Interviewer: The target is the NTR domain of mouse metalloproteinase inhibitor 1.

Its sequence: CSCAPPHPQTAFCNSDLVIRAKFMGSPEINETTLYQRYKIKMTKMLKGFKAVGNAADIRYAYTPVMESLCGYAHKSQNRSEEFLITGRLRNGNLHISACSFLVPWRTLSPAQQRAFSKTYSAGC

The starting 75-residue minibinder: NVVIEKVEALREGERRSLRVRFAYELPNAGGEPERRTAEVTVPANAAFADKKDPKDVAEFAEAVADDHVLMQEAQ

The predicted pose of the binder on its target:
């Protein structure tokens, strides 16, 4: 998989859904579809309110199994850590990839955290 | 560390943007950090372009600079 590093504001503007969420364990693999899904616990929705009828319905992040198709491989086992997750909605499901802007929330500067929460939308 | 040097509101027809000039440092193996300056222009709605709330403009400018540094470190 080869992709340019995503710019944070561009990722915000181009994504259907931007959330803060925790990864709740190992992915569930579907060998028929060649997709896997990570169970997530969303703590805050930053973008996507109009596209999602009920925020509680976003319980998984779907991604290809194969790295060659840019499947996201989550490497941390810390279930308490919040991530900033950007992604697309397909059939009401959150889809992410290795090319998505997806980082631990704590690694964002205070200004970037406020931008994701409030001000990036002003520049879309 | 980022130091904001200037924030400038721009108007090009109907579009608004902010141009942010800032100084920052990159790590340098075996020596003092490399100091750089940069100037980045990003789209912004009229509220930011007109500096309606200076705190919000300053926070947005800081994020613009932090995003630039992030992109430089990813290279």
């Amino acid at each position: 998989c080869s992709c340019a590093p995503p710019h944070p504001q561009t990722a915000f503007c181009n994504s259907d859904l931007v959330i803060r969420a925790k990864f709740m364990g190992s992915p569930e693999i579907n060998e028929t579809t060649l997709y896997q899904r990570y169970k997530i616990k969303m703590t805050k929705m930053l973008k996507g309110f109009k596209a999602v009828g009920n925020a509680a319905d976003i319980r998984y992040a779907y991604t290809p199994v194969m790295e060659s198709l840019c499947g996201y491989a989550h490497k941390s086992q810390n279930r308490s850590e919040e991530f900033l997750i950007t992604g697309r909605l397909r059939n009401g499901n959150l889809h992410i990839s290795a090319c998505s802007f997806l980082v631990p929330w704590r690694t964002l500067s205070p200004a970037q955290q406020r931008a994701f929460s409030k001000t990036y939308s002003a520049g879309c | 560390n980022v130091v904001i040097e200037k924030v400038e509101a721009l108007r090009e027809g109907e579009r608004r943007s902010l141009r942010v000039r800032f100084a920052y440092e990159l790590p340098n193996a075996g020596g003092e950090p490399e100091r750089r300056t940069a100037e980045v222009t990003v789209p912004a709605n009229a509220a930011f372009a007109d500096k309606k709330d200076p705190k919000d403009v300053a926070e947005f400018a800081e994020a613009v600079a932090d995003d630039h540094v992030l992109m430089q470190e990813a290279q």

Where is the site?

Designer: It spans the target's P5 to T10, F101, and a largely helical stretch from L108 to G123. Every structure and outcome here is a computer prediction, with no lab measurement behind it. Each trial alters the best design so far, the parent sequence.

Interviewer: Is the N45K+F60L variant a weaker or stronger partner?

Designer: Far weaker, the prediction says. Binder loop residue N45 originally hydrogen-bonds to target A122, while F60, in the binder's second helix, rests against target T119 and Y120. The variant has no reliable placement, so contacts cannot explain the loss.

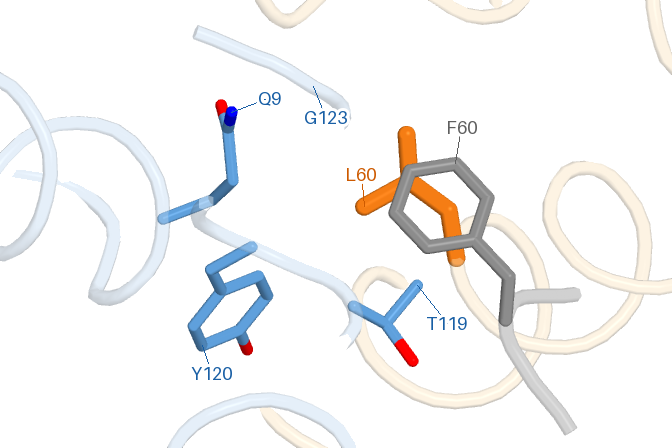
F60L near target Q9, T119 and Y120, with the old side chain gray, the new orange and target residues blue. Dashes in these pictures mark polar contacts in a single prediction; the description keeps to bonds found in a majority of the models.

Interviewer: After R15P+A61T+M71E, how well does it bind?

Designer: Much less well, as modelled, with no dependable pose. Only M71 had steady contacts, along target P5, P6 and H7. Charge may suit those prolines poorly, but P15 could also disrupt the binder's second strand.

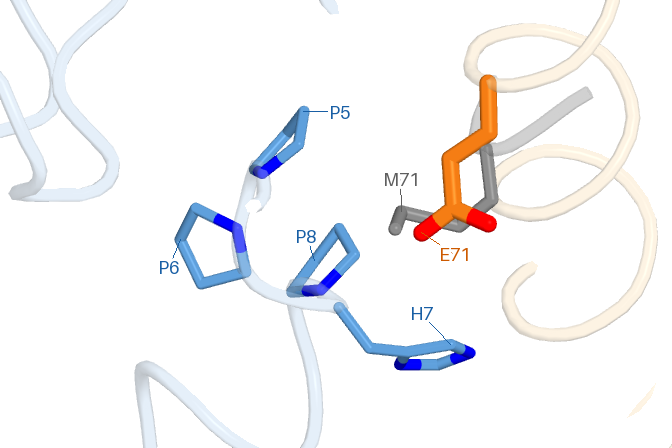
M71E beside target P5 through P8.

Interviewer: E59D+M71F: gain, loss, or wash?

Designer: A large predicted loss, leaving the pose uncertain. Both sit in the second helix. Aspartate shortens the side chain that salt-bridges target R114, and phenylalanine brings a rigid ring where flexible methionine lay. Neither can be blamed alone.

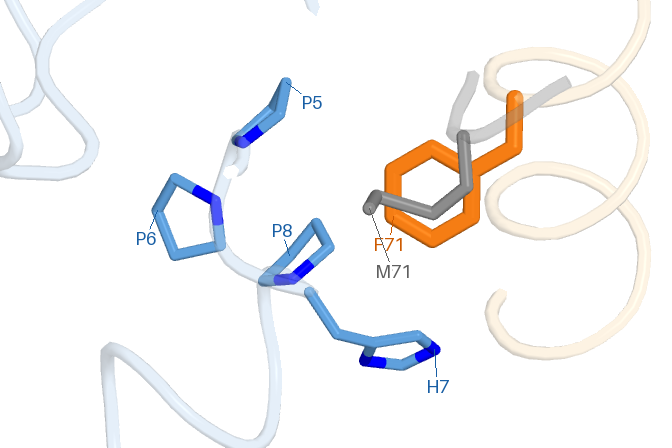
M71F beside target P5 through P8.

Interviewer: Would L70R+A74V lose grip?

Designer: Yes, its modelled grip loosens. In that same helix, L70 touches target P8 and F101, whereas arginine keeps only F101. V74 still meets target P5, but binder M71 loses it. This nonpolar patch may disfavor charge, though valine could contribute.

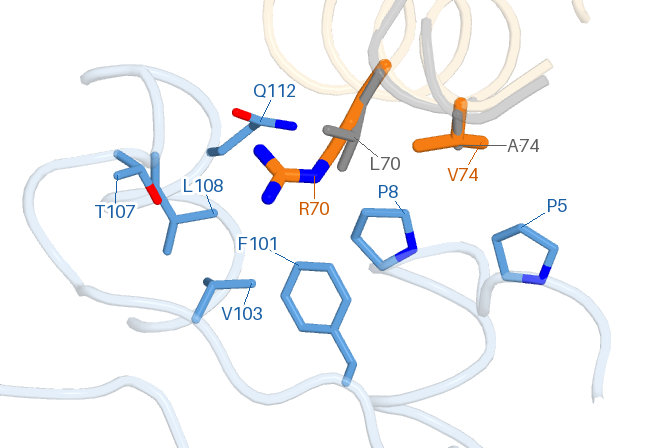
L70R+A74V with target P5, P8 and F101.

Interviewer: Is V42T+D67F weaker or stronger?

Designer: Far weaker in the prediction, without a credible pose. V42, on the third strand, only grazed target Q9. Helical D67 lay against target H7 and P8 and hydrogen-bonded to Q112 and Y120. Phenylalanine cannot make those bonds, a plausible cause.

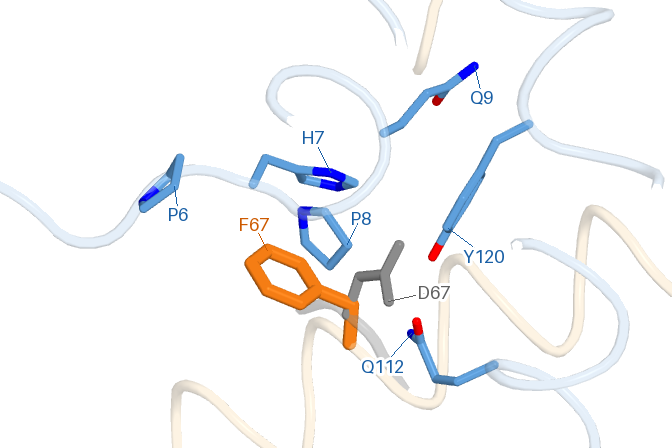
D67F among target H7, P8, Q112 and Y120.

Interviewer: How well does it bind after N45K+Q72E?

Designer: About as well as before, by prediction, so the parent sequence stays. K45 keeps the bond to target A122, which runs between backbones and needs no particular side chain. Helical position 72 has no steady contact either way. Binder D67 gains packing against target Y120, while L70 loses target F101.

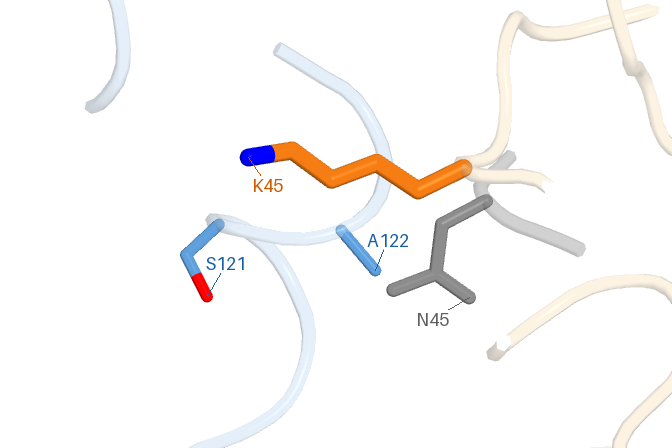
N45K beside target S121 and A122.

Interviewer: Quick check on P43S+F48W+D56N: gain, loss, or wash?

Designer: A heavy computed loss. Strand residue P43 met target G123, first-helix F48 met T119 and A122, and second-helix D56 paired with K118. Lost charge or added bulk might matter, but there is no trustworthy pose to inspect.

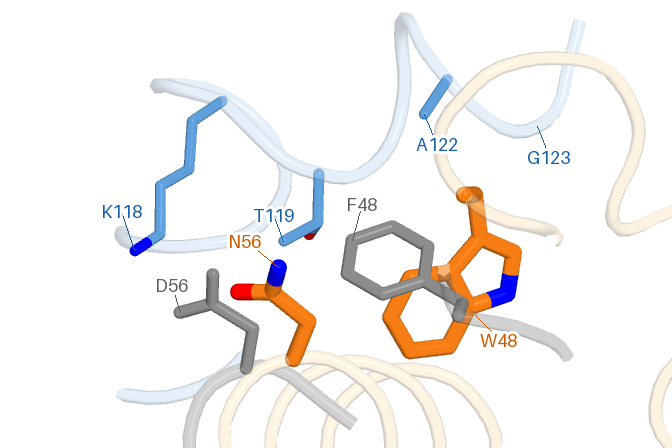
F48W+D56N with target K118, T119, A122 and G123.

Interviewer: Would A63R+M71V loosen its grip?

Designer: Probably, the prediction suggests. Small A63 fits against target A111, while arginine merely brushes other residues. V71 meets target P8 instead of P5 through H7. The binder shifts, bringing its V40 and V42 onto target H7 and taking its N45 and F48 off A122. Crowding at 63 may contribute.

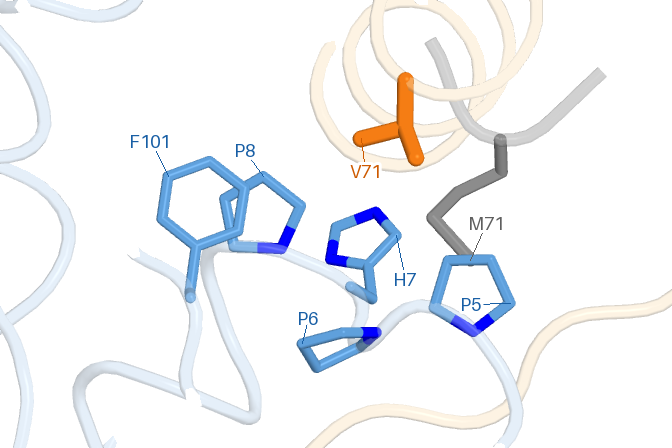
M71V near target P5 through P8 and F101.

Interviewer: Does A44V+F60L make a weaker or stronger partner?

Designer: A far stronger one, as predicted, and it becomes the parent sequence. The contacts hardly explain this. Loop position 44 only skims target A122 and G123 before and after, and L60 just grazes T119, although binder D67 gains packing against Y120. F60L also appeared in the first trial's loss, so its companion swap seems to matter.

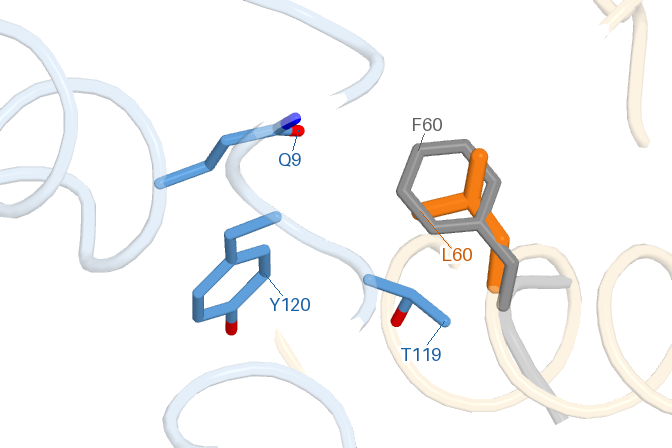
F60L with target Q9, T119 and Y120.

Interviewer: After P43N+E59D+M71Y, how well does it bind?

Designer: Far less well than the new parent sequence, the model suggests, with no settled pose. P43 was marginal, but E59 held target R114 and M71 covered P5 through H7. Again an aromatic at 71 accompanies E59D, so their effects remain entangled.

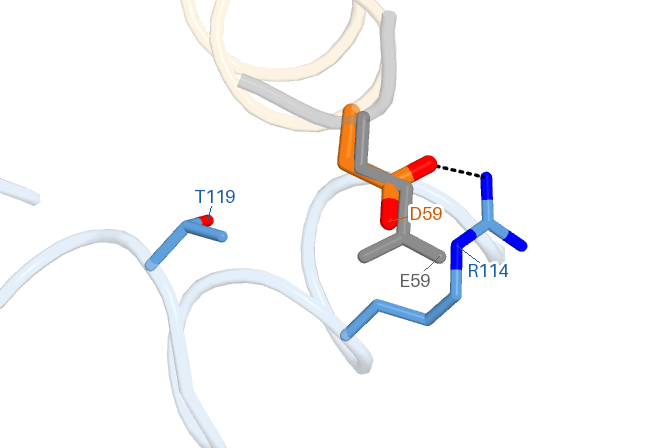
E59D near target R114 and T119.

Interviewer: Gain, loss, or wash for V44T+D56W?

Designer: A large predicted loss, with placement unresolved. Threonine makes a peripheral loop position more polar, and tryptophan cannot replace D56's salt bridge to target K118. Both trials removing that charge fare badly, though neither isolates it.

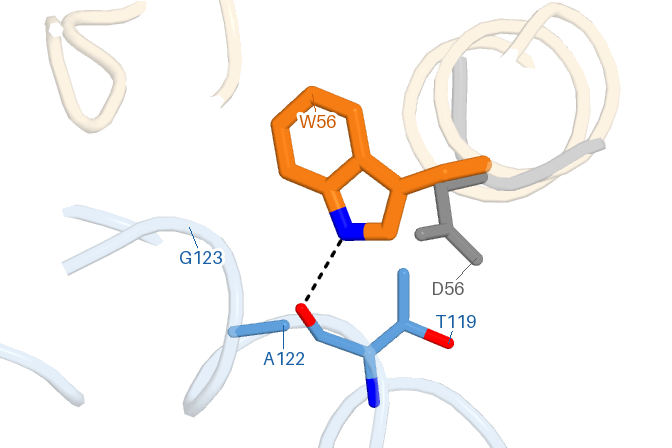
D56W near target T119, A122 and G123, with the old binder laid onto the new pose.

Interviewer: Would P43M+L60Y+M71E lose grip?

Designer: Yes, it is expected to loosen. Y60 hydrogen-bonds to target Q9 and rests against T119 and Y120, while position 43 stays marginal. But E71 only brushes target H7, giving up methionine's proline contacts, which may outweigh what tyrosine adds.

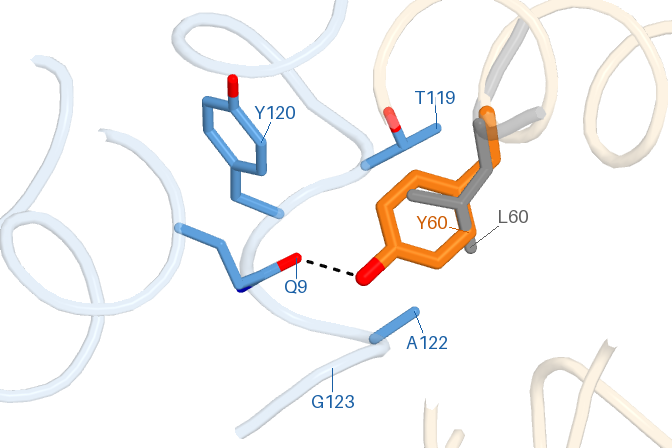
L60Y among target Q9, T119 and Y120.

Interviewer: Is V7A+E59D weaker or stronger?

Designer: Neither, by prediction, and it is not kept. Binder position 7, on the first strand, makes no steady contact. D59 retains the salt bridge to target R114, though binder K55 nears that like charge and some packing against target Y120 and F101 goes. This points suspicion toward E59D's earlier companions, especially the aromatics at 71.

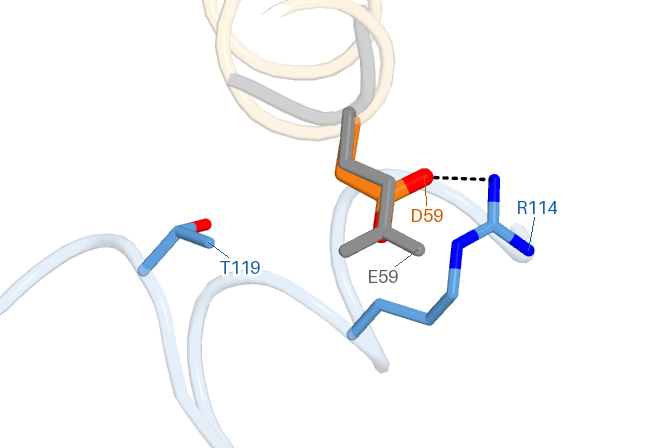
E59D with target R114 and T119.

Interviewer: How well does it bind after V42R+E62Q+L70M?

Designer: Better, as modelled, and all three enter the parent sequence. Long, polar R42 hydrogen-bonds to target Q9, which valine scarcely reached. Helical Q62 trades a salt bridge with target R114 for contact with A111. M70 keeps target F101 but loses P8. The new bond may help, but no swap is isolated.

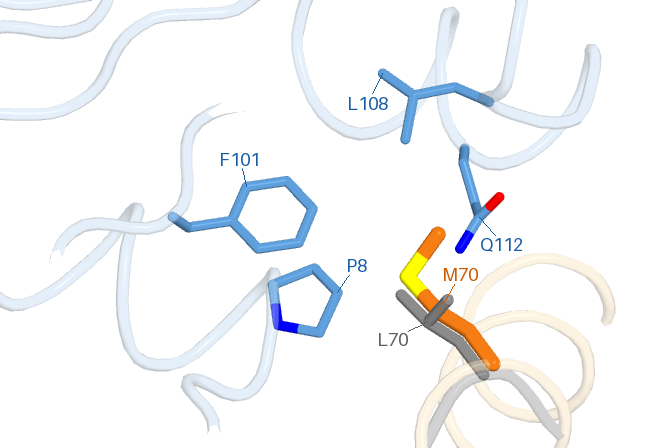
L70M among target P8, F101, L108 and Q112.

Interviewer: A23R+K52A: gain, loss, or wash?

Designer: A slight predicted gain, and both are kept. Neither strand position 23 nor loop position 52 steadily touches the target, before or after, so contacts offer no explanation.

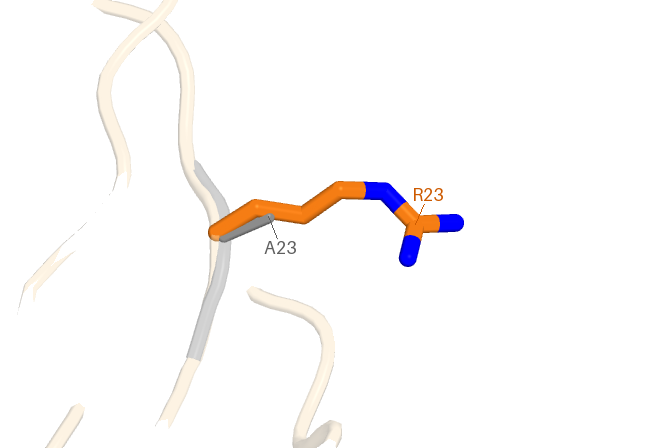
A23R, with no target residue close enough to draw.

Interviewer: Which design comes out best overall?

Designer: The one carrying A23R+V42R+A44V+K52A+F60L+E62Q+L70M, predicted to be far better than the start, with a confidently modelled interface.

Its sequence: NVVIEKVEALREGERRSLRVRFRYELPNAGGEPERRTAEVTRPVNAAFADKADPKDVAELAQAVADDHVMMQEAQ

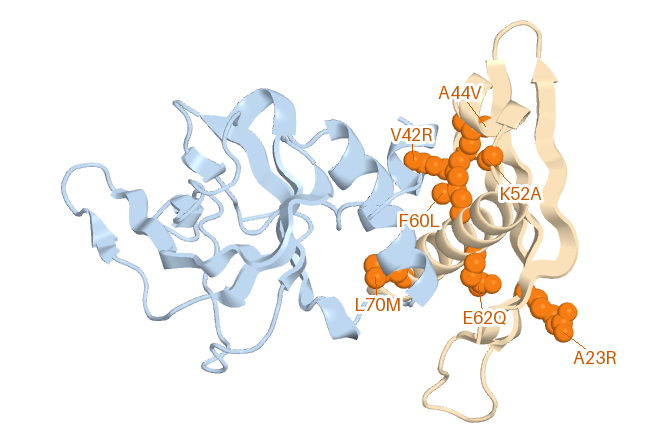
The final complex, with the target pale blue, the binder pale orange and side chains differing from the start as orange spheres.

Interviewer: What does this target want from a binder?

Designer: The predictions favor an interface carried by the binder's second helix. Acidic side chains at 56 and 59 face target K118 and R114, with either acid apparently tolerated at 59. Binder D66 hydrogen-bonds to target S109, and D67 to Q112 and Y120. Small alanines at 63 and 74 meet target A111 and P5, while flexible, nonpolar methionines at 70 and 71 cover F101 and P5 through H7.

They also favor leucine at 60 paired with valine at 44, a long hydrogen-bond donor at 42 for target Q9, and the binder's F48 and position 45 backbone against target A122.

They disfavor designs with charged or aromatic residues at 71, arginine at 70 and probably 63, or no acid at 56 or 67. Since every trial combines swaps, these single-position preferences remain inferences.